# A Minibinder for D-Amino Acid Aminotransferase, One Side Chain at a Time

The target was a bacterial D-amino acid aminotransferase, and the starting design was a 66-residue minibinder with two helices.

Target sequence: MPELAYVNGKILPISEAVVSIEDRGYQFADAIYEVIASDNGRLFCLDHHLERLERSMVALHYPPVSLAEIESAVRSLFDQAALPRAAVYIQISRGVAPRNHAYDNSTLRPQIVMTVRPIQEAPASKREKGISVISVIDNRWGRCDIKTVQLLPNAMAKQKALDCGADDAVFVTEDGIVREGTSSNLFIVSDGTLYTHPLTPEILPGITRRVVLDICRKLRYPVIEQFFTLEEAHAADEVFLTGTIAEVMPVVTIDDEPVGDGSVGDISRSLYEELKRRMRA

Starting binder: DPEIREELRRFLRRAARIIRRGEEGGRPPEEVAALLARKFAIFVRLFARFLRELPARRAGRGRRRR

Predicted structure:
């Protein structure tokens, strides 16, 4: 079946789907989004993704949107696409109005769009060998905990990494604090203990991050949610990214310096295997 | 000093893991030594930072017990 879209109650081919040029998502990045991956015919952590979508709408003071309607649309779109391994993308804008920085929620109706596409799998060798990242100065806005489409800095950082021959980028403050990847959260492993940035406005509260923390608890891997520096990441035994599409992706190089011995570590591999088991269960 | 001793052990454990992983991967000893040399400056800077921050960590522990 072709790739499908949902636009405000209608399912149609993506090639036929359109939105207004006066949509505030287009004009002001006044939109939020979610991505849900499927595996083994099931959408993974749909409930967590919808819960976060609701928090994003509350954070931006959107007019009311029915989560039951959104869930029904997601399931219908996913079922009709009949893809074995898919990503469902949800975007909700505040609505359509003549261009004005100010908005009037009493007249706006949120625009709900979705797409469903096959997931392009990373080659198995990429997970076996790990990826390379560059560090870039974090120039994003101050509410990265809200999953908005304000992603130009993320896109530019990702593209810079590719242009340099790396696979991705990680955001680092001027003081050397490592935040997160362009579309992922980041963990380091040092002397058997995992570290990840705490939940603050500067990072996204990732669903995969949440799942990985639960896996670590069950496998009795000690985890500390605290700031760490780029130097500490360079000295780490392992580094990995977590995200809906990345899953658990080992990082073996940062800024042309190997992490650990430059090979994928055992903790990263163990966490990936357990995540996939849960996704396919 | 038990805190300094533990940080020295951490430094040594970092180096030992590089060596162990190199042996497991069949790397020539010269390649393992080169990797350690690249890592050495990072490990020394982390140890130096630990020493600089140690007085504040000890003072902070005392204040937290109020």

All structures and binding effects described here were computed, not measured.

The binder sat against an acidic, loop-rich patch. From its first helix, Arg13 and Arg17 formed salt bridges with target Asp191, and Arg17 also reached Asp237. Binder Ile18, Arg21, Arg27, Leu35, Arg38 and Lys39 gathered around the target loop running from Glu257 to Val264. Farther along the second helix, binder Ile42, Phe43, Arg45 and Leu46 lay against the target helix carrying Glu231, Glu232, His234 and Ala235. Each mutant was made from and compared with the current lead, the best design so far.

## 1. Leu35Val

Against the target, the Leu35Val mutant was predicted to perform far worse than the starting design. Leu35, on the binder's second helix, had rested against target Pro258 and Asp261. With valine, no reliable pose emerged, perhaps because the shorter side chain could not reach the loop.

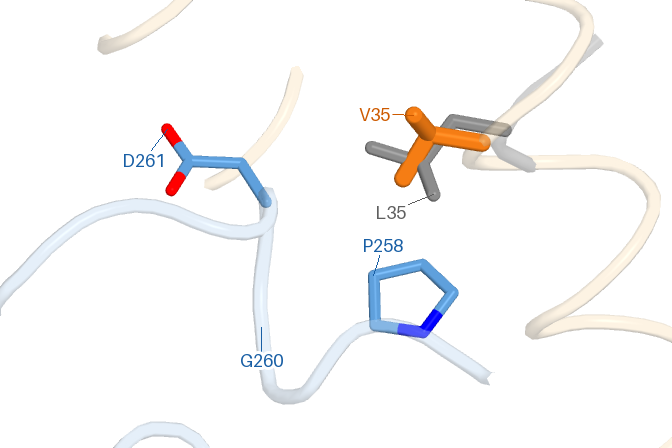
Leu35Val, with the old side chain in gray, the new one in orange, and target Pro258, Gly260 and Asp261 in blue. The close-ups each come from a single predicted structure, whose polar contacts are dashed; the discussion ignores those that don't recur across predictions.

## 2. Arg10Lys

For the Arg10Lys mutant, predicted affinity rose relative to the current lead. Arginine at this first-helix position had made no steady contact, whereas lysine lay against target Asp191.

Elsewhere, binder Arg14 gained a hydrogen bond to target Ser190, and binder Lys39 gained one to the backbone of target Gly260. Less favorably, binder Glu6 came near the like-charged Asp191, while binder Arg17 and Phe43 lost their packing against target Asp237 and Ala235, respectively. The benefit may have reflected this wider resettling. Lys10 was carried forward.

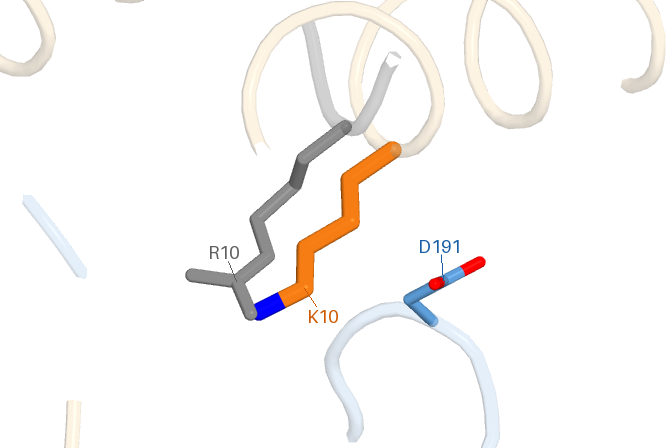
Arg10Lys beside target Asp191.

## 3. Ile18Lys

The modelled interaction between the target and the Ile18Lys mutant suffered badly. Ile18, on the first helix, had covered target Gly260, and the mutant could not be placed with confidence. Glycine leaves its backbone exposed, so this spot probably suited a nonpolar side chain better than a charged one, despite the acids nearby.

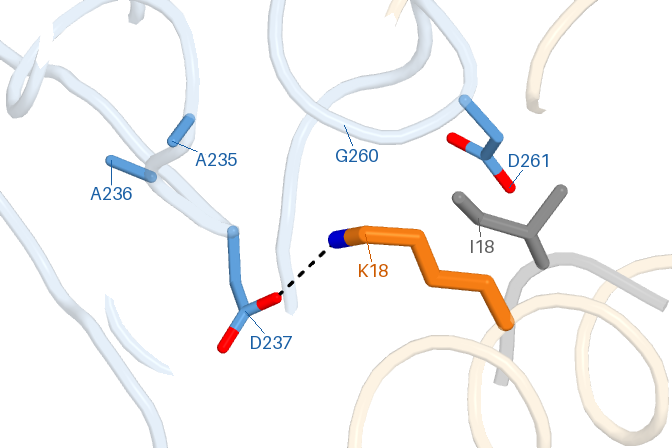
Ile18Lys with target Ala235, Ala236, Asp237, Gly260 and Asp261.

## 4. Leu35His

Leu35His versus the current lead came out far weaker in the prediction. No convincing pose replaced the one in which leucine met target Pro258 and Asp261. Since both a polar ring and the smaller valine fared poorly, the site seemed to need leucine's combination of reach, shape and hydrophobicity.

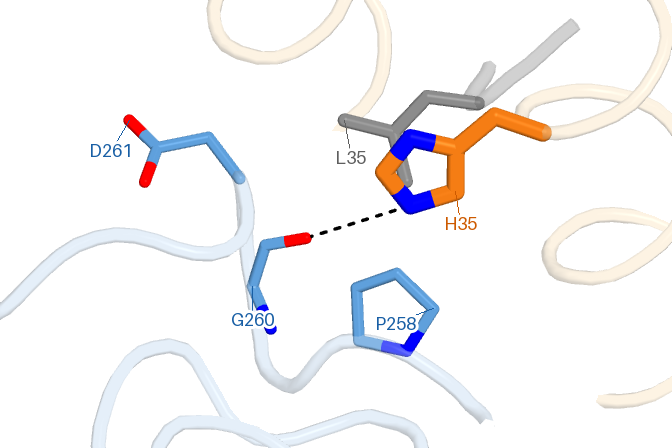
Leu35His near target Pro258, Gly260 and Asp261.

## 5. Arg17His

Bearing the Arg17His substitution, the binder was expected to bind the target less strongly. Arg17 had bridged target Asp191 and Asp237, and the mutant's placement was uncertain. Histidine is shorter and mostly uncharged at neutral pH, which likely made it a poor partner for the aspartates.

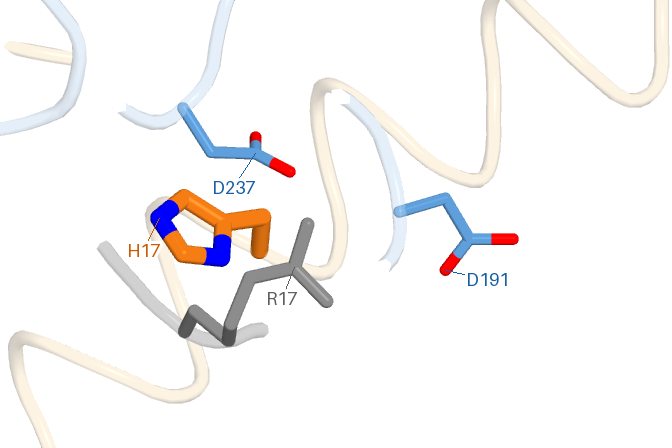
Arg17His with target Asp191 and Asp237.

## 6. Arg14Phe

The Arg14Phe mutant was predicted to perform far better against the target than the current lead. Arg14, on the first helix, had hydrogen-bonded to target Ser190 and lain against Asp237 in a salt bridge. Phenylalanine gave up those polar bonds but packed against both Asp237 and Gly260.

The hydrogen bond from binder Lys39 to target Gly260 also disappeared, as did a salt bridge from binder Arg49 to target Glu232. A flat ring covering exposed backbone plausibly outweighed these losses, since surface salt bridges must compete with water. Phe14 joined Lys10 in the current lead.

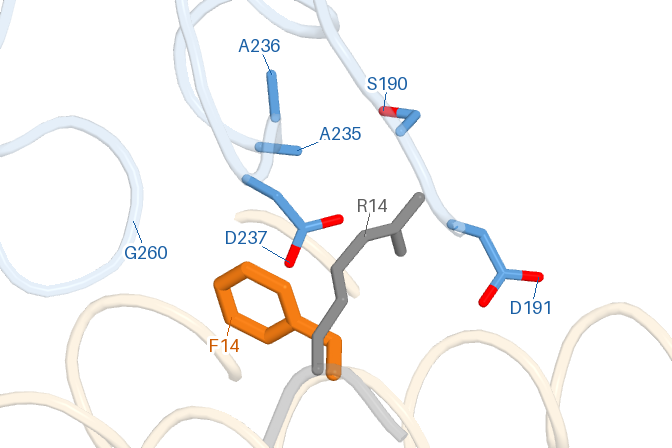
Arg14Phe among target Ser190, Asp191, Ala235, Ala236, Asp237 and Gly260.

## 7. Arg17Val

For the Arg17Val mutant, computed affinity fell steeply. Valine had neither the charge nor the length for arginine's salt bridges to target Asp191 and Asp237, and no dependable pose was found. Together with the histidine result, this suggested a need for a long, positive side chain.

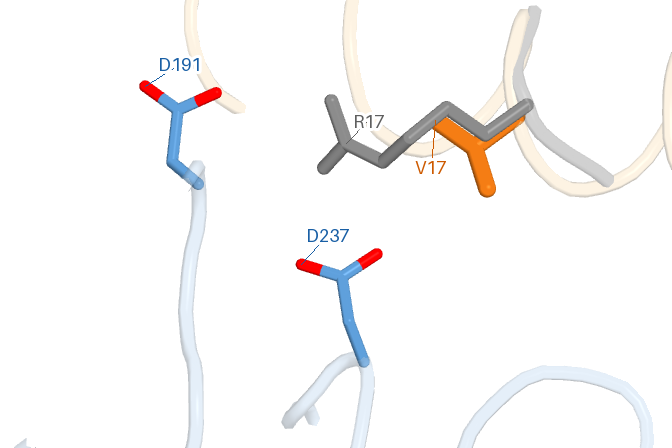
Arg17Val laid onto the earlier design's pose, with target Asp191 and Asp237.

## 8. Lys39Tyr

The predicted interaction with the target suffered greatly in the Lys39Tyr mutant. From the second helix, Lys39 had hydrogen-bonded to the backbone of target His234 and Pro258 while lying against Gly260. The mutant had no well-defined binding position. A rigid ring probably could not copy the way lysine's flexible amine linked the target's helix and loop.

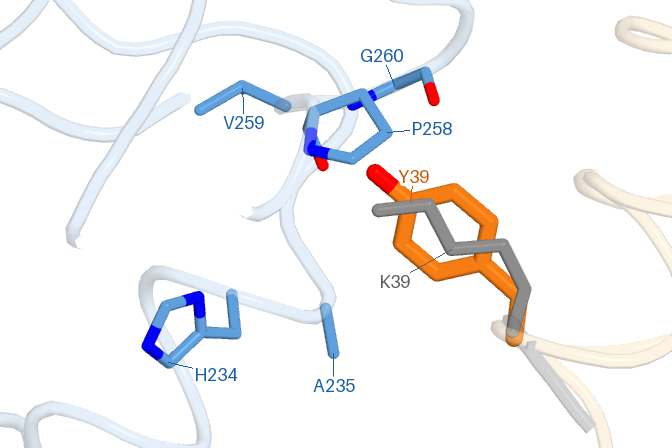
Lys39Tyr laid onto the earlier design's pose, with target His234, Ala235, Pro258, Val259 and Gly260.

## 9. Arg21His

Compared with the current lead, Arg21His was modelled as far weaker. Arg21, late in the first helix, had packed and paired its charge with target Asp261, and had hydrogen-bonded to Ser263 and the Val264 backbone. Histidine gave no trustworthy pose, presumably lacking the reach and charge to sustain that network.

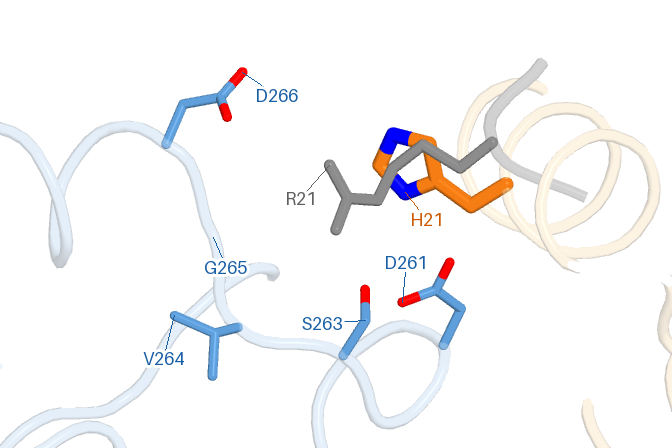
Arg21His with target Asp261, Ser263, Val264, Gly265 and Asp266.

## 10. Leu8Val

With the Leu8Val substitution, the binder was predicted to bind more strongly. Neither side chain at this first-helix position made steady contact with the target, so the contacts did not explain the gain. Val8 was kept alongside Lys10 and Phe14.

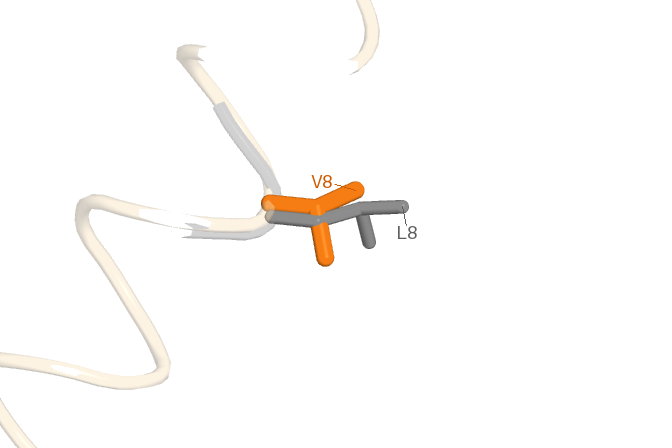
Leu8Val, with no target residue close enough to be drawn.

## 11. Arg27Tyr

Against the target, the Arg27Tyr mutant performed far worse than the current lead in the prediction. Arg27, in the loop between the binder's helices, had donated a hydrogen bond to the backbone of target Asp261. Tyrosine left the pose unresolved. It can donate a hydrogen bond too, but its stiff ring may have prevented the necessary geometry.

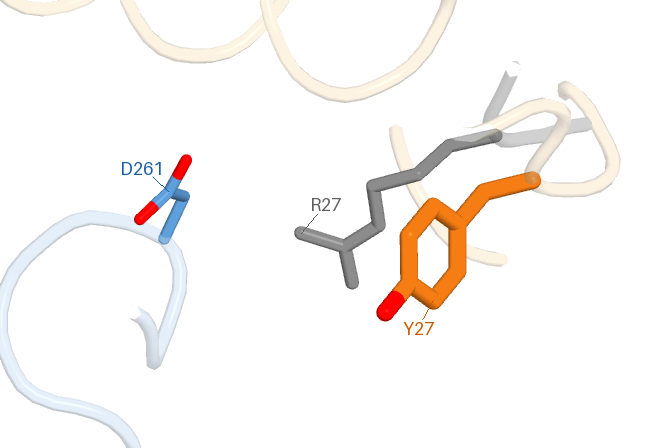
Arg27Tyr beside target Asp261.

## 12. Ile42Ser

The computed interaction between the target and the Ile42Ser mutant suffered heavily. Ile42, on the second helix, had nestled against target His234 and Ala235. Small, polar serine likely left that surface uncovered, although the mutant's pose was too uncertain to tell.

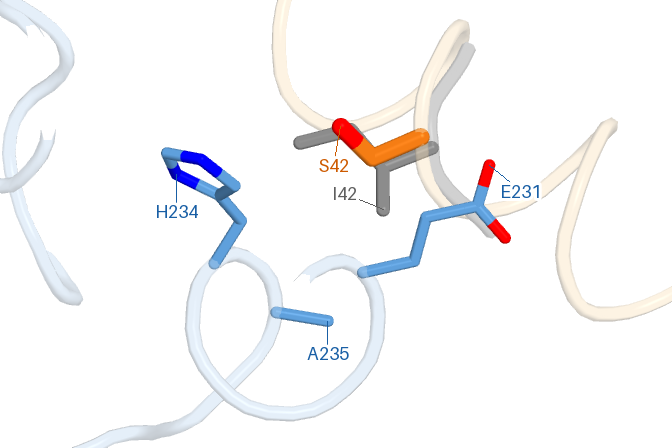
Ile42Ser with target Glu231, His234 and Ala235.

## 13. Arg66Ala

Arg66Ala and the current lead were about equivalent in predicted binding. Arginine at the tip of the binder's tail had no steady partner, while alanine lay against target Pro198. That peripheral contact apparently added little, and the substitution was not kept.

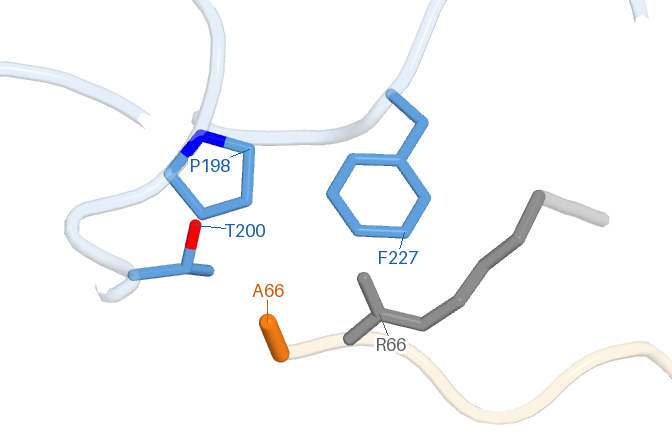
Arg66Ala, with the old binder laid onto the new pose near target Pro198, Thr200 and Phe227.

## 14. Glu23Arg

Carrying Glu23Arg, the binder was expected to bind with roughly unchanged strength. Neither residue at this first-helix position steadily engaged the target, suggesting that extra positive charge did little without a partner. The current lead kept Glu23.

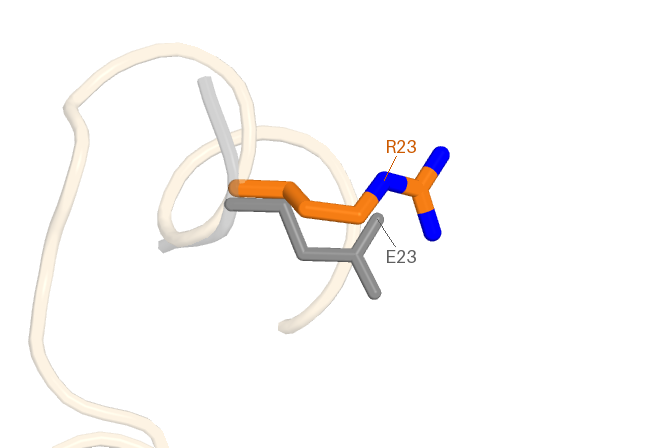
Glu23Arg, with no target residue near enough to appear.

## 15. Arg13Asn

The Arg13Asn mutant was predicted to perform far worse than the current lead. Arg13 had formed a salt bridge with target Asp191, which the shorter, neutral asparagine only grazed. Losing that charge pair was the likely cause.

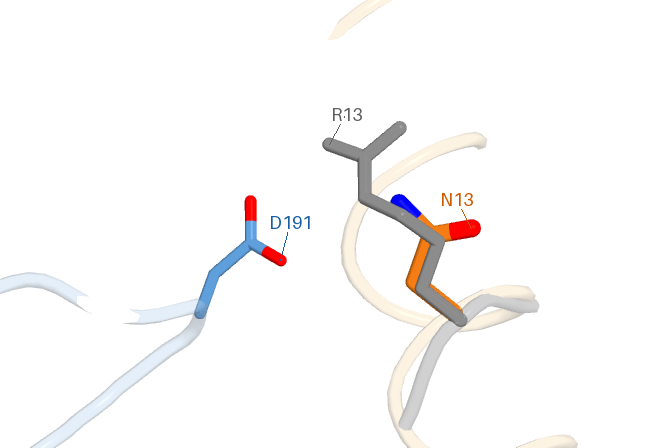
Arg13Asn beside target Asp191.

## 16. Lys10Arg

For the Lys10Arg mutant, which restored the starting residue, predicted affinity fell. In this background, both lysine and arginine merely brushed target Asp191, leaving the difference unexplained by contacts. The result agreed with the earlier preference for lysine, which stayed.

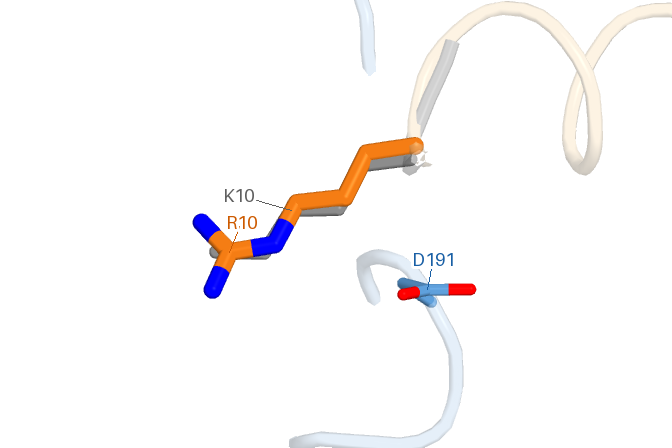
Lys10Arg beside target Asp191.

## The final design

The best design overall was Leu8Val + Arg10Lys + Arg14Phe. It was predicted to bind far better than the starting design, and its interface was modelled with confidence.

Final binder: DPEIREEVRKFLRFAARIIRRGEEGGRPPEEVAALLARKFAIFVRLFARFLRELPARRAGRGRRRR

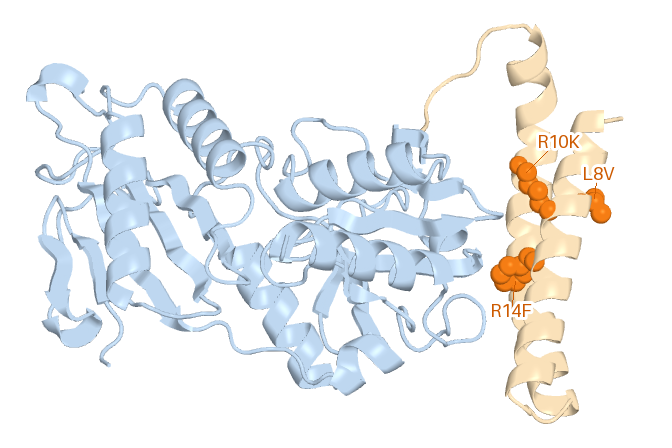
The final complex, with the target in pale blue, the binder in pale orange, and the side chains of Leu8Val + Arg10Lys + Arg14Phe as orange spheres.

## What this target wants from a binder

The predictions favored a nonpolar center: an aromatic ring at binder position 14 against target Asp237 and Gly260, isoleucine at 18 and leucine at 35 against the loop carrying Gly260 and Asp261, and isoleucine at 42 against His234 and Ala235.

Around that center, they favored long, positive side chains with specific partners. Binder Arg13, Arg17 and Arg21 paired with the target's aspartates at 191, 237 and 261, while binder Arg27 and Lys39 hydrogen-bonded to target backbone. Binder Val8 and Lys10 were also preferred, for less evident reasons.

The changes to avoid, by these predictions, were making the packing residues smaller or more polar, and swapping those anchoring arginines or Lys39 for short side chains or rings. Positive charge alone was a poor guide on this acidic surface: it made no clear difference at binder position 23, hurt at 18, and was far outdone by phenylalanine at 14.